Mutations in a minibinder against chitobiosyldiphosphodolichol beta-mannosyltransferase

Target mannosyltransferase sequence: MSLLNHESLSLNSETSAFTERDEKNGHVIKTRGRPALLISSTSWTEDEDFSVLLKALEDYERYVNEGVKLPSLVCVITGKGPLKDYYNGLINKLHFKHIQICTPWLEAEDYPLLLGSADLGVCLHKSSSGLDLPMKVVDMFGCCLPVCAIHFECLHELVKHNENGLIFRDSNELAEQLKMLFLEFPTLEGKLHNFRKNLRVSKQLRWDESWDQTVLPLLGQNK

Starting binder, 63 residues: MARRLRRFVSPLDLILLKIYVQEKRSGRVSANSTLFRRLLSIYVDDEDLDNLVQDEDGEIRIR

The predicted pose of the binder on its target:
């Protein structure tokens, strides 16, 4: 009986790793190695060029076929919008064996849960002014989810390259980042693990500072 | 029977099942991917995956 995963931290991501067991038959089957879960959200407009992600995933599939030790991917691209059917047409022509792309609409209560369970976020939004923070990345960081985000001028104020995520400019860079992040996944010593750790530390510090600076002085005034 | 021996359905599992139902209902070929069906087979027998539906209350059921 193989271990289903000591990474049962994400039992949800290894649905095929546990098998049903018929007590009468007593048989067990096991697989190991859970897929990695990627998430992106979009309004499916021209502001986000998902062909960049699709091309990077084709390169990723090629890396797997060439023997690079990479996990299977489940890539969830959630949202509604005018270009959804166009991209689904492109996706339907891609015959991946190691990648599953899904384009659901998620209910409001499901989105944060999926973010909390994901391994990596991908953001393809470019600010048209270059000055707006991408709220999708803010949501992901709120769940301590590392991101790969496409470059625009002020992105570095939020995404600290090689600290909490990675910044890419095109599909080639994204493909290389996915390869680097998921090599021998899962691992406790890789960049992805470190990015999540840094996000957890940063989030805890902001909470502590907000509490001390906002709440403690008010409590003292009401003695 | 395997359905009766299922583990609890975690919140992530439920989300993945909801996603699968949406993909199947839309007729996209990705809903028939071996990878996705294999991931979900621990909770739902492969033949029952084709019969999953989401009811009016948002619950996932086998038809």
């Amino acid at each position: 009986m193989s271990l289903l995963n000591h990474e049962s931290l994400s039992l949800n991501s290894e649905t095929s790793a546990f098998t049903e067991r018929d007590e009468k038959n007593g048989h067990v089957i096991k697989t190991r190695g859970r897929p990695a879960l990627l998430i992106s959200s979009t309004s499916w407009t021209e502001d986000e060029d998902f062909s960049v992600l699709l091309k990077a995933l084709e390169d990723y599939e090629r890396y797997v076929n060439e023997g690079v030790k990479l996990p299977s991917l489940v890539c969830v691209i959630t949202g509604k919008g005018p270009l959804k059917d166009y991209y689904n047409g492109l996706i339907n022509k891609l015959h991946f064996k190691h990648i599953q792309i899904c384009t659901p609409w998620l209910e409001a209560e499901d989105y944060p849960l999926l973010l909390g369970s994901a391994d990596l976020g991908v953001c393809l939004h470019k600010s048209s002014s270059g000055l707006d923070l991408p709220m999708k990345v803010v949501d992901m960081f709120g769940c301590c989810l590392p991101v790969c985000a496409i470059h625009f001028e002020c992105l570095h104020e939020l995404v600290k390259h090689n600290e909490n995520g990675l910044i890419f400019r095109d599909s080639n860079e994204l493909a290389e980042q996915l390869k680097m992040l998921f090599l021998e996944f899962p691992t406790l010593e890789g960049k992805l693990h470190n990015f999540r750790k840094n996000l957890r530390v940063s989030k805890q510090l902001r909470w502590d500072e907000s509490w001390d600076q906002t709440v403690l002085p008010l409590l003292g005034q009401n003695k | 029977m395997a359905r009766r021996l299922r583990r609890f359905v975690s919140p992530l599992d439920l989300i993945l099942l909801k996603i699968y139902v949406q993909e199947k209902r839309s007729g996209r070929v990705s809903a028939n991917s071996t990878l996705f069906r294999r991931l979900l087979s621990i909770y739902v027998d492969d033949e029952d995956l084709d019969n999953l539906v989401q009811d009016e209350d948002g619950e996932i059921r086998i038809r």

The site centers on target strand residues Val76 and Ile99 to Cys102, the following loop, and a helix bearing Asp110, Leu113, Leu114 and Ser117. Binder helix 1 spans all three, while helix 2 and the connecting loop lie around target Gln100. All structures are computed, and every binding outcome is a prediction drawn from a modeled interface, not a measurement.

(1) R7K+D13S changes a binder loop residue and a helix 1 residue, neither in steady contact with the target. The pair is predicted to be harmful. The binder shifts, but neither new side chain engages, so the contacts leave the loss unexplained.

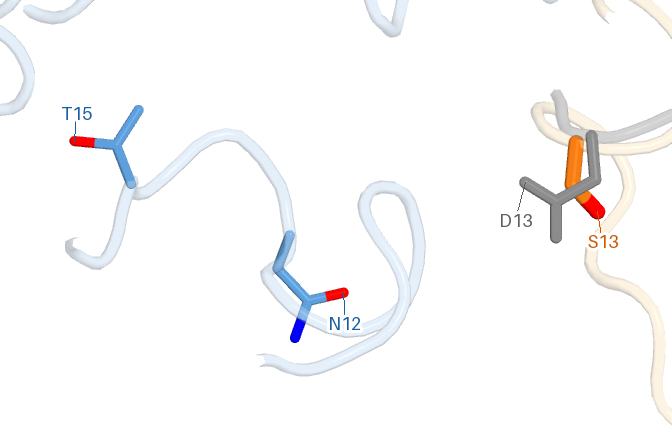
D13S near target Asn12 and Thr15, with the old side chain gray, the new one orange and target residues blue. These views use one predicted model apiece and draw its polar contacts as dashes; the discussion ignores those that don't recur across predictions.

(2) Y43F+D45K removes a hydroxyl in binder helix 2 and reverses a loop charge, both at positions without a stable partner. Predicted binding is essentially unchanged. Although the pose moves, both residues stay free, which may explain the tolerance.

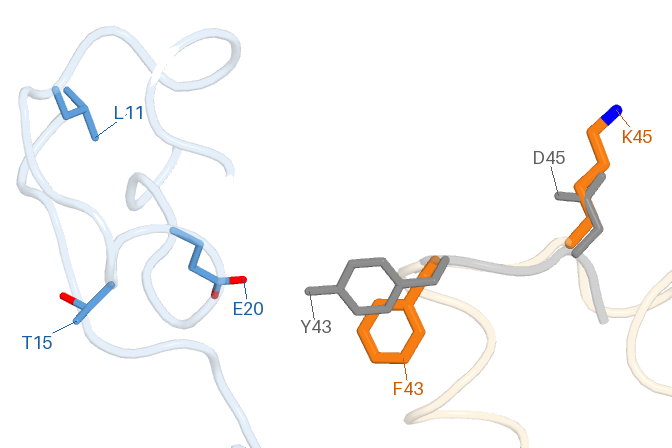
Y43F+D45K with target Leu11, Thr15 and Glu20.

(3) E23N+F36K replaces binder Glu23, which touches target Cys102 and hydrogen-bonds to the Thr103 backbone, and binder Phe36, which covers target Gln100 and Cys102. The result is a predicted loss. Asn23 retains the Cys102 contact without the hydrogen bond, and Lys36 only grazes Gln100. Reduced coverage of the strand may outweigh new contacts with target Phe18 and Pro35.

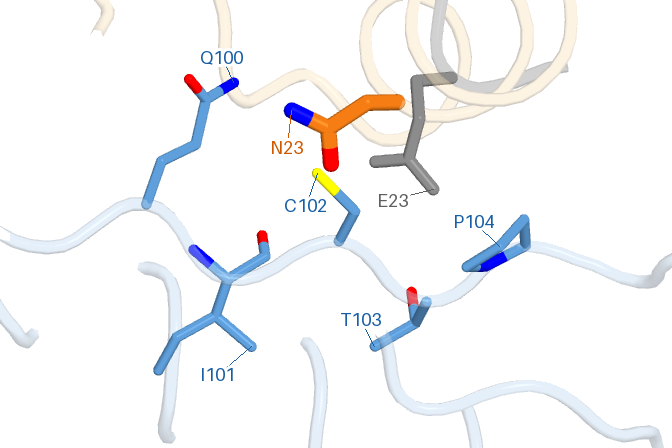
E23N beside target Gln100 to Pro104.

(4) R7Y+Q54L alters the binder's unengaged Arg7 and its strand residue Gln54, which brushes target Glu107. This mutant is predicted to be harmless but is not kept. Neither replacement holds a contact in the shifted pose, suggesting that both positions are peripheral.

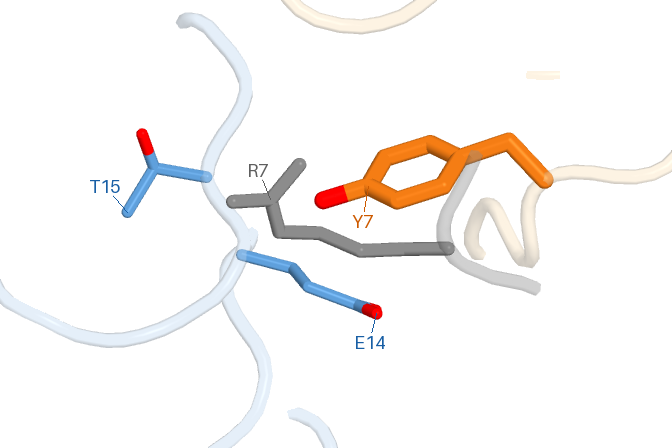
R7Y near target Glu14 and Thr15, with the old binder laid onto the new pose.

(5) L12F+L16Y puts aromatic rings in binder helix 1, where Leu12 rests on target Ser117 and Leu16 has no steady partner. A predicted loss follows. Phe12 adds target Leu113, while Tyr16 reaches target Leu37 and Leu114 and hydrogen-bonds to Ser117. The added contacts may be offset by a shift in pose, which brings binder Arg28 near the like-charged target Lys84.

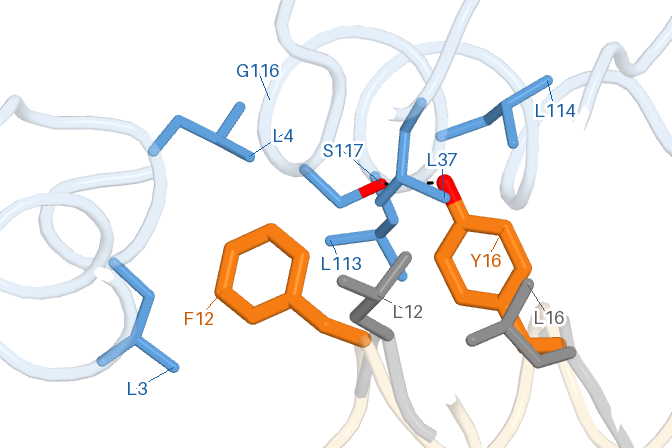
L12F+L16Y with target Leu37, Leu113, Leu114 and Ser117.

(6) P11R+E23F exchanges binder Pro11, which skims target Leu113, and binder Glu23, the partner of target Cys102 and Thr103. The combination is predicted to be harmful. Arg11 settles against Leu113, but Phe23 loses both partners and only brushes target Gln100 and Ile101. A rigid ring may fit poorly here, though either mutation could be responsible.

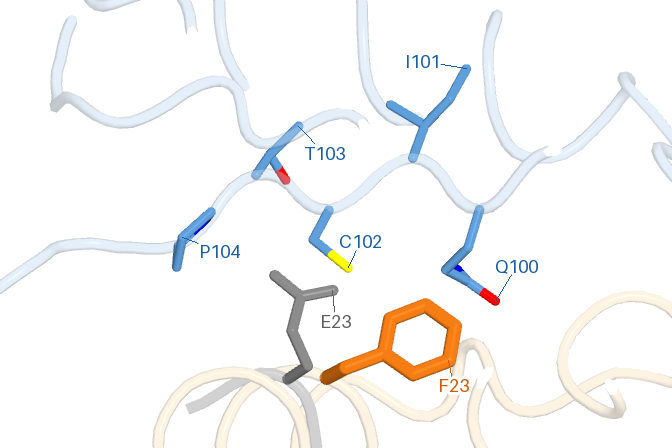
E23F beside target Gln100 to Pro104.

(7) I15R+Y43I changes binder Ile15, seated against target Asp110, Leu113 and Leu114, and the unengaged binder Tyr43. The predicted loss is large. Arg15 keeps those neighbors and forms a salt bridge with Asp110, while Ile43 grazes target Ser16. Placing a charge against the leucines probably costs more than the salt bridge returns.

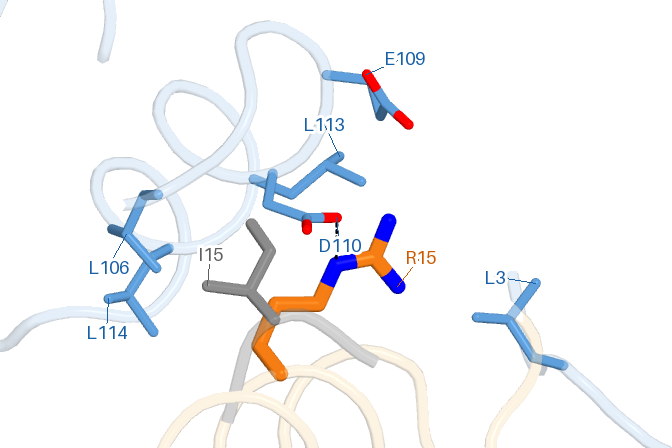
I15R among target Leu106, Asp110, Leu113 and Leu114.

(8) L5I+L12K alters binder Leu5, free in a loop, and Leu12, which meets target Ser117. This is predicted to be harmful. Ile5 stays free, and Lys12 reaches target Leu113 and Gly116, hydrogen-bonding to the latter's backbone. Binder Ile19 trades target Val76 and Cys102 for Leu114, suggesting that helix 1 is drawn off the strands.

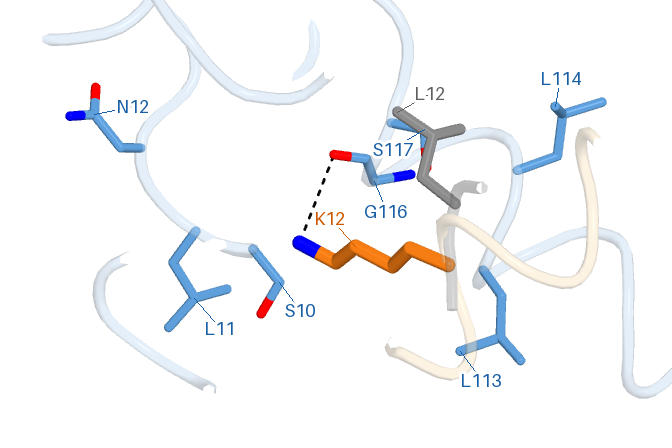
L12K with target Leu113, Gly116 and Ser117.

(9) V9P+E23M replaces binder Val9, a loop residue without steady contacts, and Glu23, which engages target Cys102 and Thr103. It gives a predicted gain and becomes the baseline. Met23 stays on Cys102 without the Thr103 hydrogen bond, Pro9 remains free, and binder Asp13 now meets target Ala17. Flexible, nonpolar methionine may suit this spot better than asparagine or phenylalanine, but proline could also help by stiffening the loop.

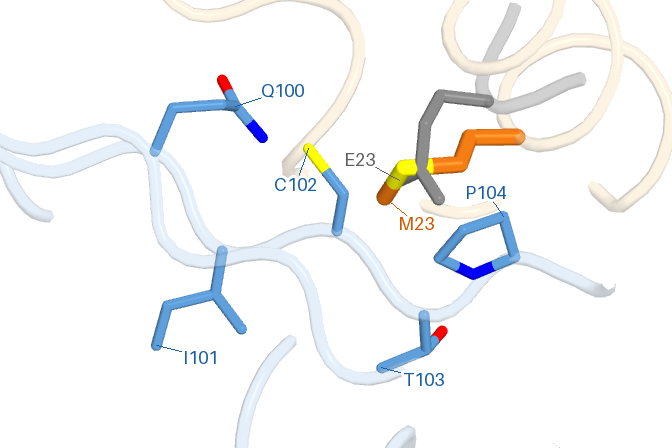
E23M beside target Gln100 to Pro104.

(10) L39I+I42V modifies binder helix 2, where Leu39 lies on target Pro35 and Ile42 now lacks a steady partner. The predicted effect is neutral, and the baseline stands. Ile39 only skims target Ala17 and Val74, while Val42 meets target Thr15 and Ser16, so the changes may cancel.

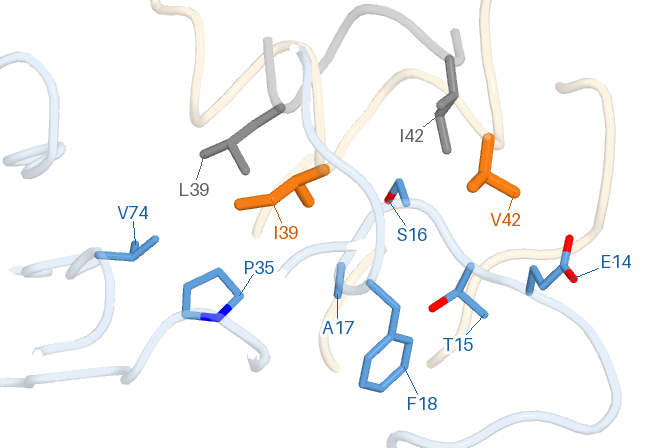
L39I+I42V with target Thr15, Ser16, Ala17, Pro35 and Val74.

(11) L12V+D13S shortens binder Leu12, now against target Phe18 and Ser117, and binder Asp13, against target Ala17. The mutant is predicted to be very harmful. Val12 keeps only Ser117, Ser13 disengages, and binder Leu16 and Leu35 lose packing as the pose moves. The smaller side chains may unseat helix 1, with effects reaching helix 2.

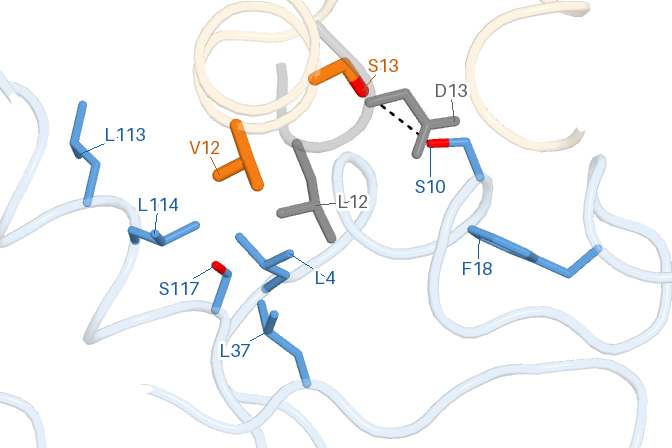
L12V+D13S with target Phe18, Leu37 and Ser117.

(12) I19R+S33Y replaces binder Ile19, nestled among target Val76, Cys102, Pro104 and Leu106, and binder Ser33, hydrogen-bonded to target Gln100. A large predicted loss results. No reliable pose emerges, so new contacts cannot be assigned. A charge in that hydrophobic patch is a plausible cause, though the bulky tyrosine may contribute.

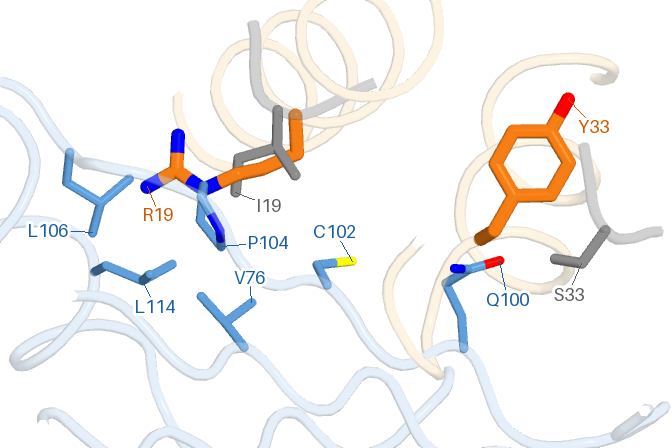
I19R+S33Y laid onto the baseline pose, with target Val76, Gln100, Cys102, Pro104 and Leu106.

(13) R28N+L39I changes binder Arg28, which leans on target Asn88 near the positive Lys84, and binder Leu39, on target Pro35. The pair is predicted to be harmless and is not carried forward. Asn28 lightly touches target Asn88, Asn92 and Thr103, and Ile39 keeps Pro35. Weaker packing at position 28 may offset the relief of charge repulsion.

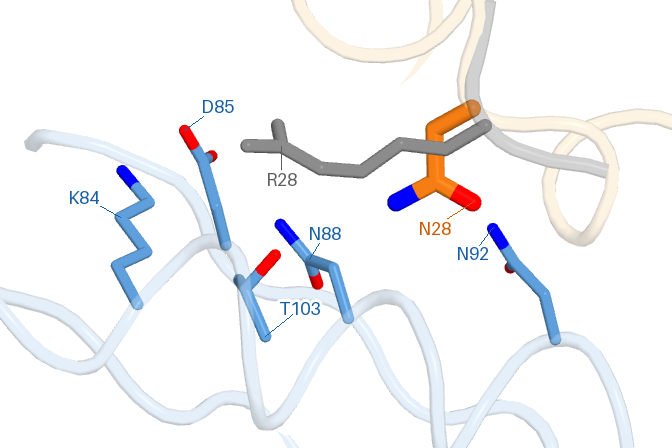
R28N with target Lys84, Asn88, Asn92 and Thr103.

(14) F8R+D13E alters binder Phe8, a loop residue unengaged in this baseline, and Asp13, which touches target Ala17. The outcome is a predicted loss. Neither new residue holds a contact, and binder Leu39 leaves target Pro35. Both serine and glutamate at position 13 accompany losses, hinting at a preference for aspartate, although neither is tested alone.

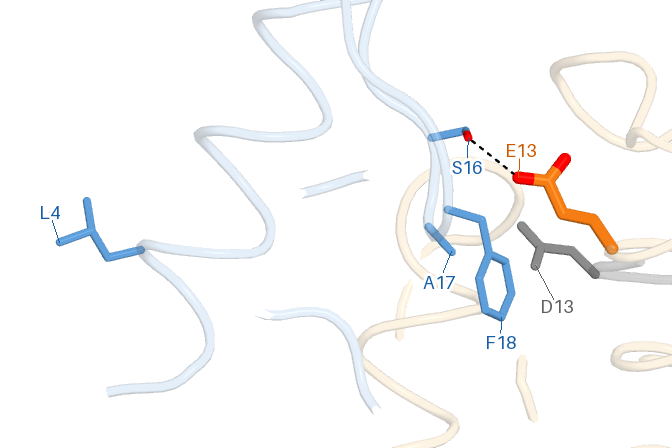
D13E near target Ser16, Ala17 and Phe18.

(15) R7K+I42D swaps a basic loop residue and adds an acid to binder helix 2, at positions lacking steady contacts. Predicted binding stays about level, so the baseline remains. Asp42 meets target Ser16 and Lys7 stays free, while contacts with target Ala17 and Pro35 lapse. The tolerance of R7K here points toward D13S as the likelier liability in mutant 1.

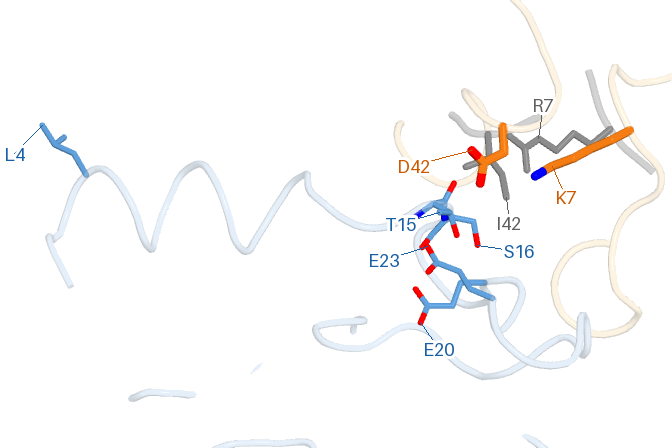
R7K+I42D with target Thr15, Ser16, Glu20 and Glu23.

(16) R6K+R28L replaces two binder loop arginines, the free Arg6 and Arg28, which sits on target Asn88 near Lys84. The mutant is predicted to be helpful and becomes the baseline. Lys6 remains free, Leu28 keeps Asn88 without the repulsion, and binder Val29 gains packing and a backbone hydrogen bond with target Asn92. Since asparagine also removes the charge, leucine's retained packing may be the difference, though R6K could contribute.

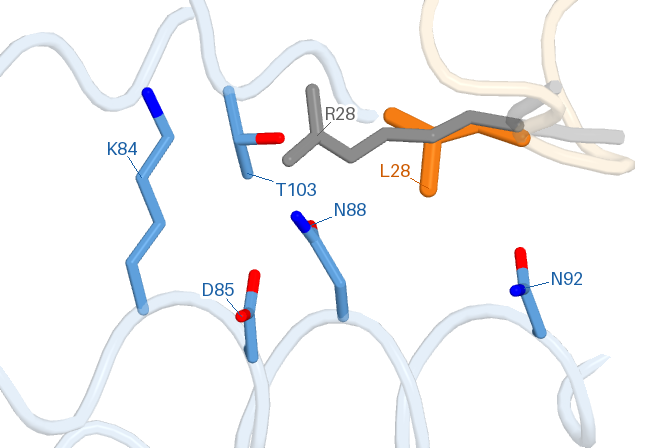
R28L with target Lys84, Asn88, Asn92 and Thr103.

(17) L35I+I42D changes binder helix 2, where Leu35 contacts target Ser72, Ile99 and Gln100, and binder Ile42 again meets target Ser16. Little change is predicted, and the mutations are not kept. Ile35 trades Ser72 for target His98, and Asp42 disengages. Binder Met23 gains target Thr103 and Pro104, perhaps balancing lost contacts with target Phe18 and Asn92.

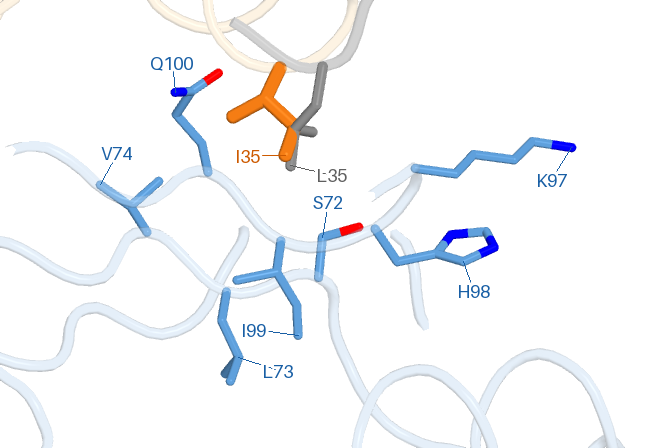
L35I with target Ser72, His98, Ile99 and Gln100.

The best design is mutant 16, which carries R6K+V9P+E23M+R28L and shows a large predicted gain over the start, with a confidently modeled interface.

Final binder: MARRLKRFPSPLDLILLKIYVQMKRSGLVSANSTLFRRLLSIYVDDEDLDNLVQDEDGEIRIR

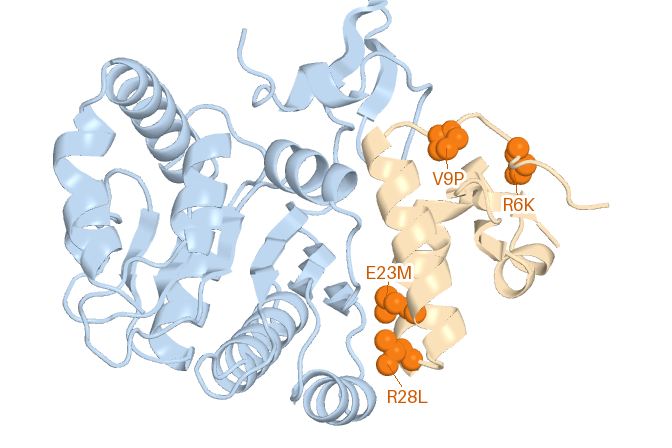
The final complex, with the target pale blue, the binder pale orange and side chains that differ from the start as orange spheres.

The predictions favor an aliphatic face on binder helix 1: Leu12 against target Phe18 and Ser117, Ile15 against target Leu113 and Leu114, Ile19 in the patch around target Val76, and a flexible Met23 on target Cys102. Polar contacts, largely untested here, border that face: binder Lys18 pairs with target Glu107 and Asp110, binder Gln22 bonds to the target Trp105 backbone, and binder Ser30 and Ser33 hold target Gln100. A nonpolar residue appears to suit binder position 28 beside target Asn88, while hydrophobic residues at binder positions 35 and 36 cover the strand.

Binder positions 7, 39 and 42 appear tolerant. With the caveat that all mutations come in pairs, the predictions disfavor positive charge at binder positions 12, 15, 19 and 36, aromatic rings or shorter side chains at 12 and 23, and replacement of Asp13. An added salt bridge or hydrogen bond does not by itself bring a predicted gain, and preserving the nonpolar fit of helix 1 appears to matter more.